# Binder replacements against a CheW-like domain-containing protein

The target is a CheW-like domain-containing protein from Chromatiaceae.

Target sequence: MSPQGALELVLFRWGTLELALPRDRVQALEADRDPCQPSIGDLLGLPAAAPGLMRLLLVAGPDGTLRIRVQEPVTRVRLPAAAIHPLPPLLAARLRLPWVRALAHRPGQGPGVLTVILDPVGPGTPC

Starting minibinder: MSKENLKEIFRLMFDPEDAKAQMKYLDKKEFKDSGEMIDFVLNFGNTEEGKKAIEEAKKELEKEQ

The predicted pose of the binder on its target:
Amino acid sequence: MSPQGALELVLFRWGTLELALPRDRVQALEADRDPCQPSIGDLLGLPAAAPGLMRLLLVAGPDGTLRIRVQEPVTRVRLPAAAIHPLPPLLAARLRLPWVRALAHRPGQGPGVLTVILDPVGPGTPC
Amino acid sequence: MSKENLKEIFRLMFDPEDAKAQMKYLDKKEFKDSGEMIDFVLNFGNTEEGKKAIEEAKKELEKEQ
């Protein structure tokens, strides 16, 4: 066991944004066979993405499983805790989107590209 | 460093007026590394200097109407 905090993330894009969910929130990845499900863009109030292939993520939410369509590719990475920067409380109180939890810059990613880490359940899960 | 990704992040995180003001300030900033970028995104708007700069940028945007 390595003596470091590391977080496994599921990465995906929406437009030019690079987004991530903690891996333990992602219950399954499925083919996009139900276009009636909301996209991550719909849920975050973002513009429609360019045409492209989509995947369906099954994500643990506060009231059960959310089914969220995202752009392919969907990948899994492991980041050290030192690369992950949680939002300070004062900034978190100003957000229009409460899902945003942290920012990261992945090693090997181009300079000037940050990953936005989302969590639909928030910092604590009841029970 | 490219600033287009940061601008999209501001649009995601903040109300439109705050995002536009911060994006105008972002156009003037130079970052040495991603650490400086992250510090700017996380902290600048909560400092006294940052609050003043955002308010000034909002006033400029209103006058451009």

All structures here are computed, and every change in binding reflects a model's assessment of the predicted interface rather than a measurement.

## Binder helices 1 and 3

Problem: What do p.Met13Ile in helix 1 and p.Asp15Lys in the following loop do to the starting design, our first parent?

Solution: Predicted binding is essentially unchanged, so the parent stays. Binder Ile13 loses methionine's packing against target Leu87, Leu91 and Val100, but keeps the backbone hydrogen bond to Arg96 and adds one to Leu97. Binder Lys15 lies against target Arg94 and Arg96, and binder Asp18 gains a salt bridge to that Arg94. Gains and losses may cancel.

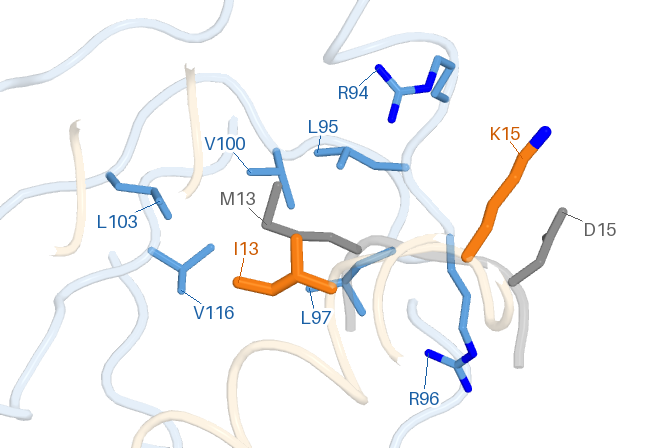
The replacements p.Met13Ile and p.Asp15Lys near target Arg94, Leu95 and Arg96, with old side chains gray, new ones orange and target residues blue. The close-ups each come from a single predicted structure, whose polar contacts are dashed; the text goes by what most predictions agree on, which may be fewer bonds.

Problem: How does helix 3 respond to p.Val41Lys and p.Leu42Ser?

Solution: Predicted binding is sharply reduced. In the parent, Val41 touches target Leu103, and binder Leu42 covers target Leu87, Pro88 and Leu103. The mutant cannot be placed reliably, probably because a charged side chain and a small polar one make poor partners for this hydrophobic patch.

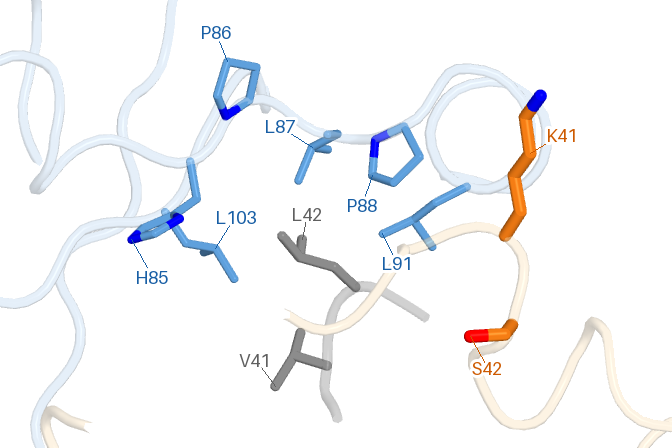
The replacements p.Val41Lys and p.Leu42Ser, overlaid on the parent's pose beside target Leu87, Pro88 and Leu103.

Problem: What follows from p.Met13Gln with p.Met37Leu?

Solution: The mutant comes out far behind in the prediction, with no dependable binding mode. Binder Met13 sits among target leucines and a valine, while binder Met37 touches target Gly112. Burying glutamine's polar amide is the likelier cost, though neither replacement is tested alone.

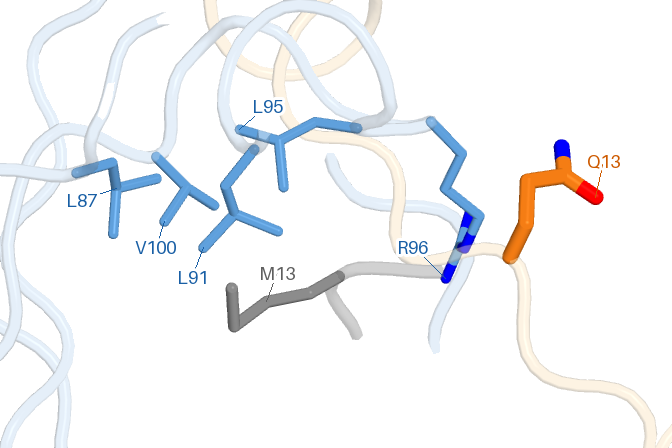
The replacement p.Met13Gln, overlaid on the parent's pose among target Leu87, Leu91, Leu95 and Val100.

## Around target Arg94 and the start of binder helix 1

Problem: What does p.Gln22Asp do in helix 2?

Solution: It is expected to reduce affinity greatly. Binder Gln22 only grazes target Arg94, yet the mutant has no reliable placement. An acid near an arginine might seem attractive, and the contacts do not explain this result.

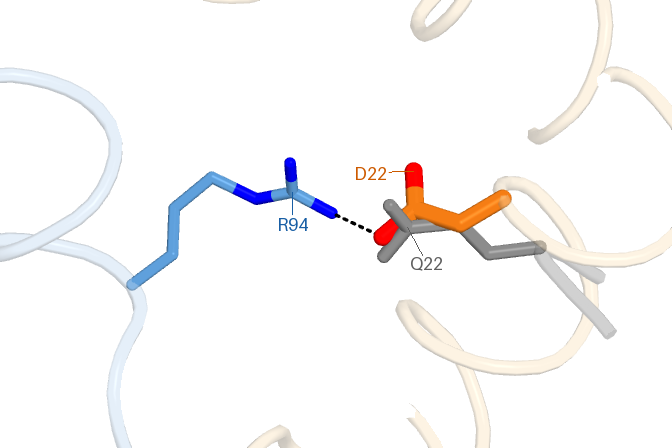
The replacement p.Gln22Asp with target Arg94.

Problem: How does p.Asp15Lys fare alongside p.Asn5Gln?

Solution: Predicted binding is improved, and this mutant becomes the parent. Binder Gln5 gives up asparagine's hydrogen bonds to the backbone of target Thr16 and Leu114. However, where binder Asp15 only brushed target Arg96, Lys15 rests along target Arg94, Leu95 and Arg96 and hydrogen-bonds to the backbone of Ala93 and Arg94. Binder Asp18 also forms a salt bridge with target Arg94. A better anchored loop plausibly supplies the gain, but the outcome belongs to the pair.

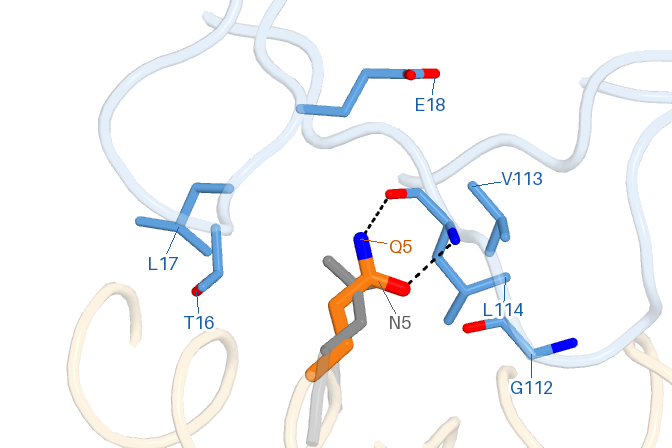
The replacement p.Asn5Gln near target Thr16, Val113 and Leu114.

Problem: What happens when p.Gln5Glu adds a negative charge and p.Asp18Asn removes one?

Solution: The pair is computed to be strongly unfavorable, and its pose is uncertain. Neutral asparagine cannot reproduce binder Asp18's salt bridge to target Arg94. Binder position 5 lies near target Glu18, so a glutamate there may also be repelled.

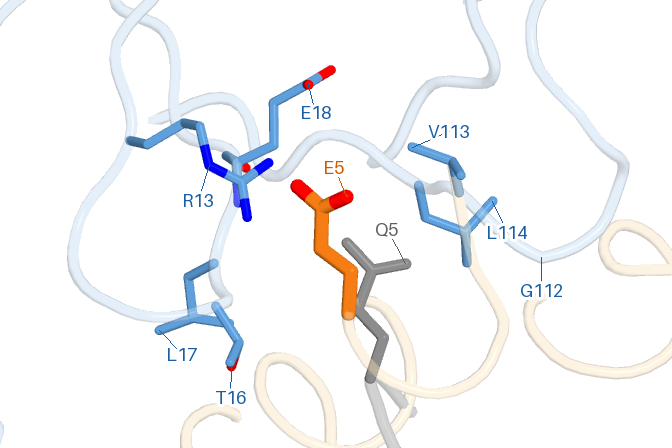
The replacement p.Gln5Glu, overlaid on the parent's pose near target Arg13, Thr16 and Glu18.

Problem: What is the effect of p.Phe14Glu and p.Met37Glu?

Solution: The mutant underperforms badly in silico and finds no convincing pose. Binder Phe14 normally nestles against target Leu91, Arg94 and Leu95, and binder Met37 against target Pro111 and Gly112. Glutamates would probably pay heavily for shedding water at these largely nonpolar contacts.

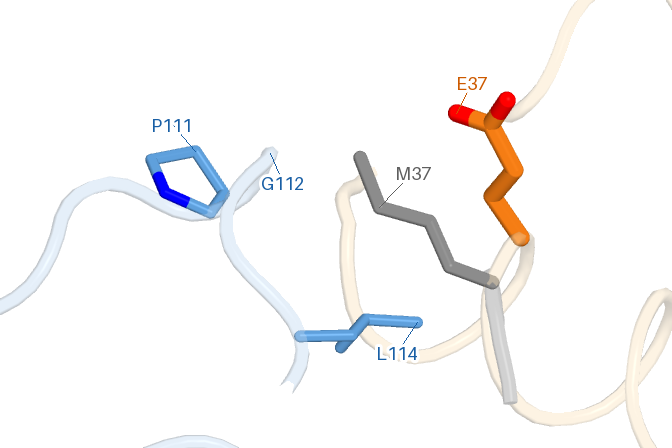
The replacement p.Met37Glu, overlaid on the parent's pose beside target Pro111, Gly112 and Leu114.

Problem: How do p.Ser2Ala, p.Phe14Asn and p.Asp18Ala act together?

Solution: Predicted binding falls steeply, leaving no trustworthy complex. The binder loses both the ring that meets target Leu91 and the acid that pairs with target Arg94. These losses probably matter more than altering binder Ser2, which touches target Gly112.

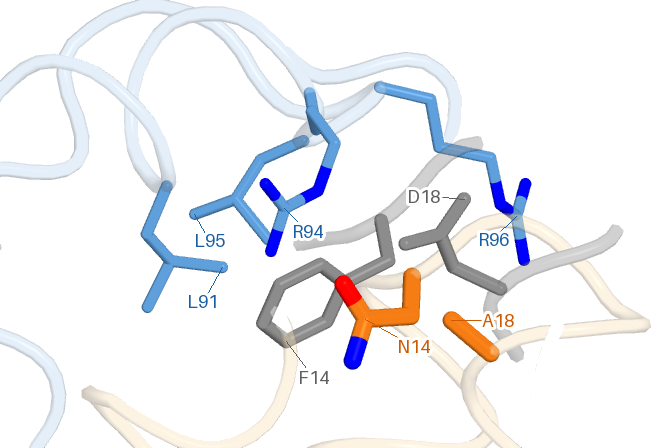
The replacements p.Phe14Asn and p.Asp18Ala near target Leu91, Arg94 and Leu95.

## The binder's hydrophobic face

Problem: What comes of p.Gln5Ile, p.Ile9Met and p.Ile54Gln?

Solution: The combination is expected to reduce affinity substantially. Binder Ile5 gains packing on target Val113, while binder Met9 keeps target Leu114 but trades Val116 for Leu17. Position 54, in binder helix 4, still hardly reaches target Arg94. Binder Arg11 loses its backbone hydrogen bond to target Arg96. Helix 1 may sit less well without the branched isoleucine at position 9, but the cause is not isolated.

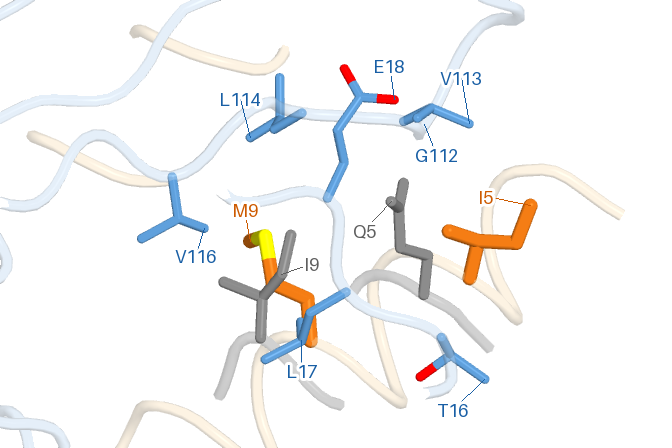
The replacements p.Gln5Ile and p.Ile9Met near target Leu17, Val113, Leu114 and Val116.

Problem: What does an aromatic ring do when introduced by p.Met13Phe?

Solution: Predicted binding is about the same, and the parent is kept. Binder Phe13 leaves target Leu87 and Leu95 for Leu17, Leu46, Leu97 and Val116, retaining Val100 and the backbone bond to Arg96. Neighboring binder Leu12 loses some packing. The pocket appears to accept a larger hydrophobic group by redistributing contacts.

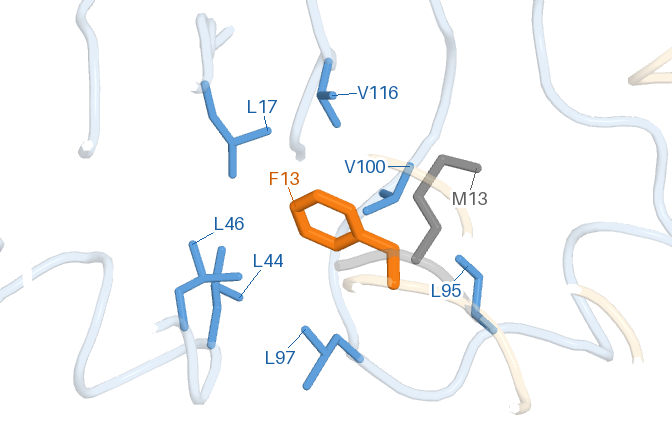
The replacement p.Met13Phe among target Leu17, Leu46, Leu97, Val100 and Val116.

Problem: Where do p.Ile9Met, p.Met13Gln and p.Ser34Met leave the design?

Solution: It lands far behind the parent in the prediction, without a credible pose. In the parent, Ile9 meets target Leu114 and Val116, binder Met13 fills the hydrophobic pocket, and binder Ser34 touches target His105. Both mutants carrying Gln13 fare poorly, suggesting that the pocket disfavors polarity, although Met9 also recurs in poor company.

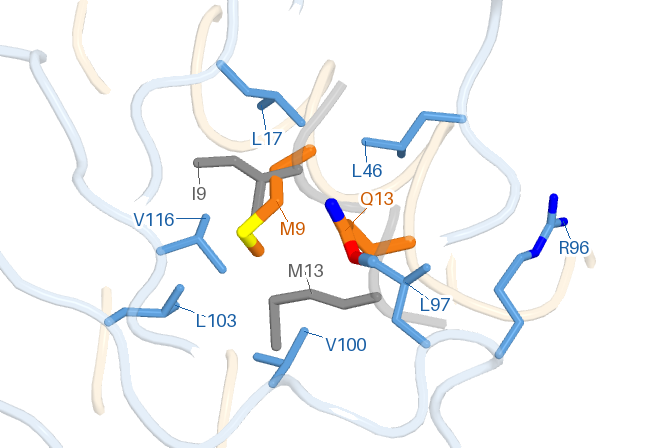
The replacements p.Met13Gln and p.Ile9Met near target Leu17, Leu97, Val100 and Val116.

Problem: How does the interface take p.Phe14His with p.Val41Asn?

Solution: The pair is computed to be roughly neutral and is not carried forward. Binder His14 keeps target Leu91 but loses Arg94 and Leu95, while binder Asn41 still touches target Leu103. Binder Lys15 loses hydrogen bonds, and binder Ser34 gains one to target Gly112. Histidine's ring may partly stand in for phenylalanine, and position 41 apparently need not be hydrophobic.

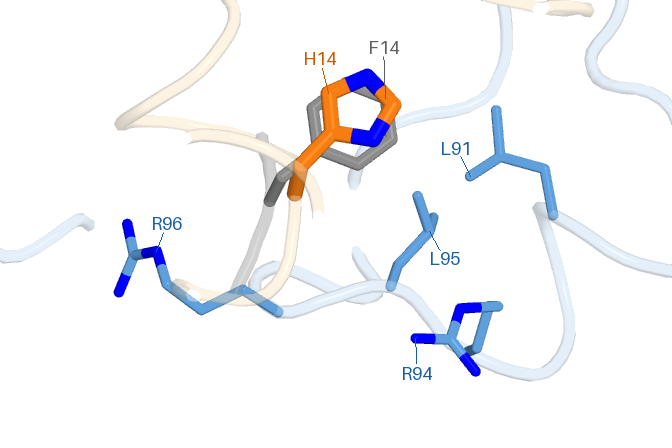
The replacement p.Phe14His beside target Leu91, Arg94 and Leu95.

Problem: What about p.Phe14Trp with p.Ile54Asp?

Solution: Predicted binding is reduced. Binder Trp14 keeps phenylalanine's partners and adds a hydrogen bond to the backbone of target Leu91, while binder Asp54 reaches target Leu90. But the binder shifts, and helix 1 loses contacts with target Leu17, Leu44 and Val116. Either the bulkier ring or the new charge in helix 4 could cause that movement.

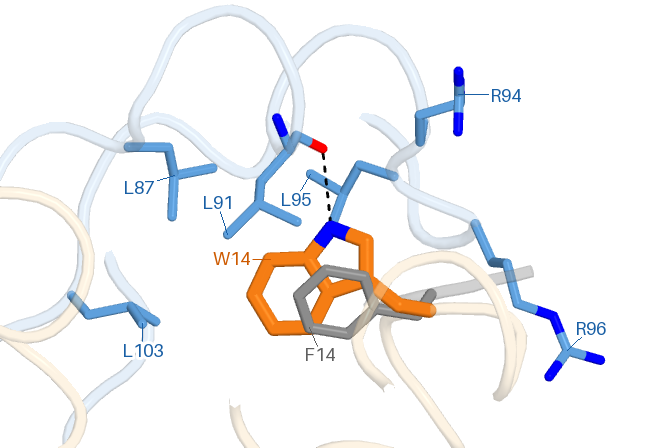
The replacement p.Phe14Trp near target Leu87, Leu91, Arg94 and Leu95.

Problem: What results from p.Glu8Phe and p.Leu42Asn?

Solution: The mutant is computed to be highly unfavorable, with its placement unresolved. Binder Glu8 had touched target Leu17, and binder Leu42 the patch formed by target Leu87, Pro88 and Leu103. As with serine earlier, a small polar residue at position 42 probably covers that patch poorly, though a second replacement again clouds the comparison.

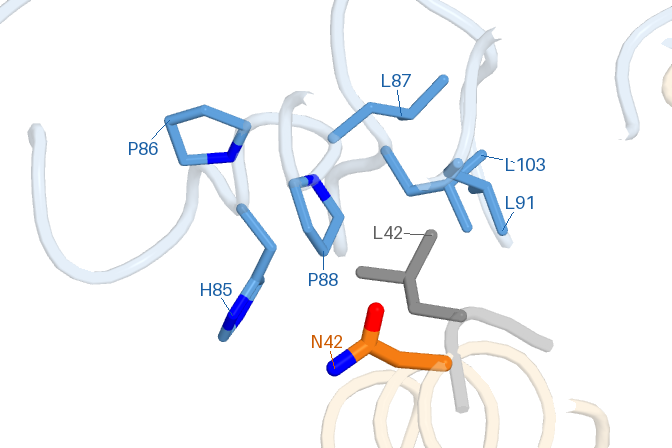
The replacement p.Leu42Asn, overlaid on the parent's pose beside target Leu87, Pro88 and Leu103.

Problem: How does helix 1 respond to p.Leu6Phe and p.Leu12Tyr?

Solution: This mutant underperforms in silico. Binder Phe6 makes firmer contact with target Leu114. Binder Tyr12 keeps target Leu17 and Leu46 and reaches Pro47, but loses Leu44, Leu97, Val116 and the backbone hydrogen bond to Arg96. Binder Arg11 loses its bond to that arginine too. The added bulk may unseat the end of the helix.

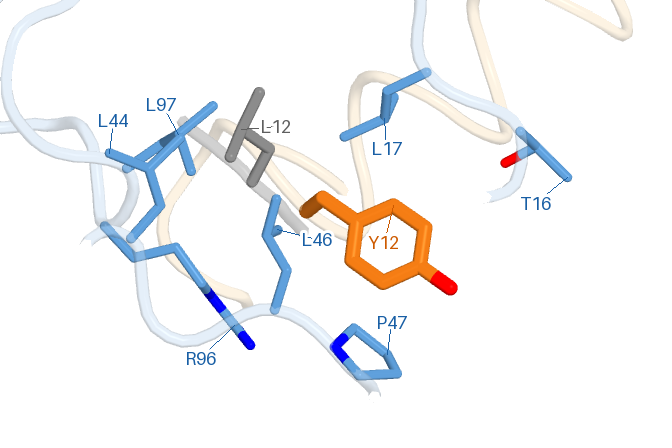
The replacement p.Leu12Tyr near target Leu17, Leu44, Leu46 and Pro47.

## Binder helix 3 and the target strand at His85

Problem: What does p.Leu42Tyr do on its own?

Solution: It is expected to enhance affinity, and the mutant becomes the parent. Binder Tyr42 retains leucine's contacts with target Leu87, Pro88 and Leu103, extends to His85, Pro86 and Leu91, and hydrogen-bonds to the His85 backbone. Unlike serine or asparagine, tyrosine offers a polar group together with a broad nonpolar surface, which probably explains why it suits this patch.

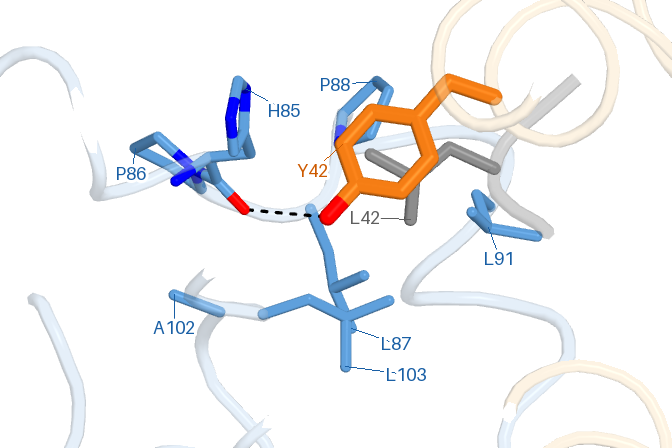
The replacement p.Leu42Tyr beside target His85, Pro86, Leu87, Pro88 and Leu103.

Problem: What is the joint effect of p.Ser34Ala, p.Ile38Leu and p.Asn46Ser?

Solution: The mutant comes out ahead in the prediction, and all three replacements pass into the parent. Binder Ala34 stays against target His105 without serine's hydrogen bond. Binder Leu38 keeps target His85 and adds Leu114, while binder position 46 remains barely in reach of target Leu90. These modest differences do not clearly account for the gain.

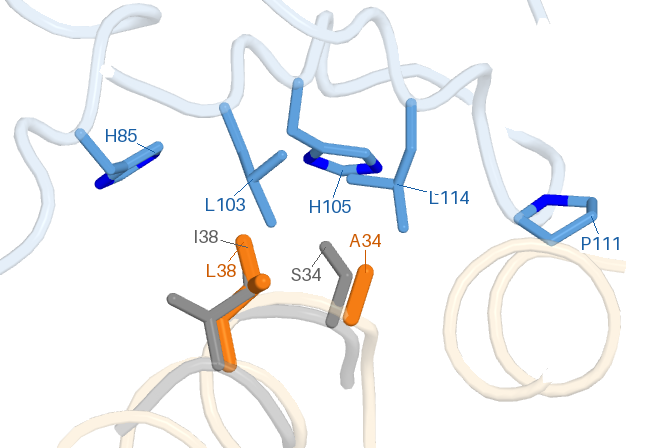
The replacements p.Ile38Leu and p.Ser34Ala near target His85, His105 and Leu114.

Problem: What happens with p.Met23Ile and p.Leu38Ile, which restores the original residue 38?

Solution: The mutant outperforms the parent in silico and takes its place. Binder Ile38 keeps target His85 but lets go of Leu114, and binder position 23 has no stable target contact before or after. The contacts leave the gain unexplained, though Ile23 might help the binder's own packing.

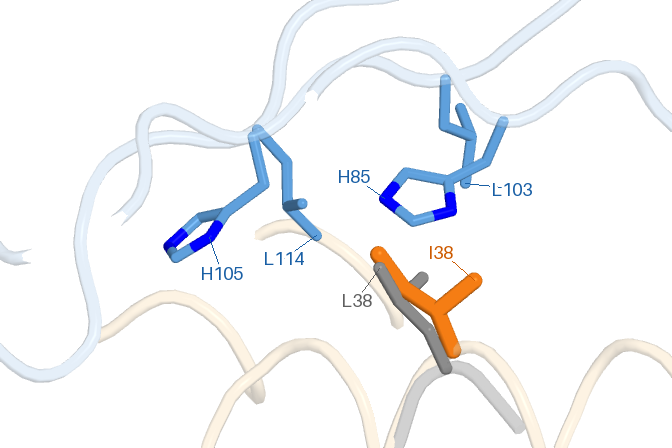
The replacement p.Leu38Ile near target His85, Leu103, His105 and Leu114.

## The whole interface

The best design carries p.Asn5Gln, p.Asp15Lys, p.Met23Ile, p.Ser34Ala, p.Leu42Tyr and p.Asn46Ser. Its predicted binding is greatly improved over the start, and its interface is modelled with confidence.

Final sequence: MSKEQLKEIFRLMFKPEDAKAQIKYLDKKEFKDAGEMIDFVYNFGSTEEGKKAIEEAKKELEKEQ

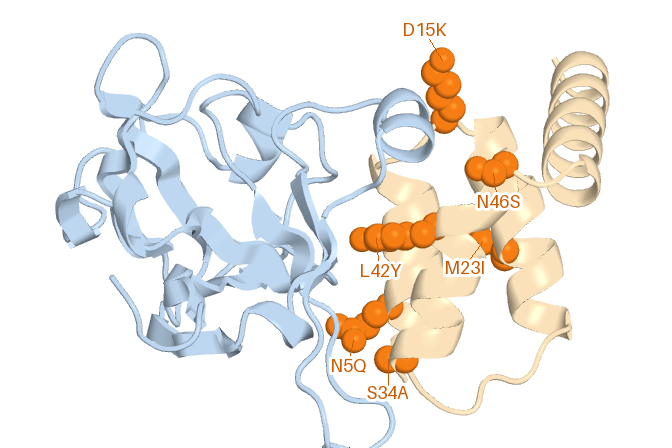
The final complex, with the target pale blue, the binder pale orange and side chains that differ from the start as orange spheres.

The predictions favor a hydrophobic face built from binder Ile9, Leu12, Met13 and Phe14, set against target Leu17, Leu91, Leu95, Leu97 and Val116. Binder position 13 accepts other hydrophobic side chains, and position 14 seems to prefer a medium-sized ring. The clearest single gain is binder Tyr42, which covers the patch around target Leu87 while bonding to the His85 backbone.

They also favor polar anchoring beside that face: backbone hydrogen bonds from binder Arg11, Met13 and Phe14 to target Arg96, and binder Lys15, Glu17 and Asp18 gathered around target Arg94, the acids forming salt bridges.

The predictions argue against aspartate at binder position 22. With less certainty, because the replacements come in combinations, they also discourage small polar residues at 42, glutamine at 13, glutamate or asparagine at 14, methionine at 9, tyrosine at 12 and loss of the acid at 18.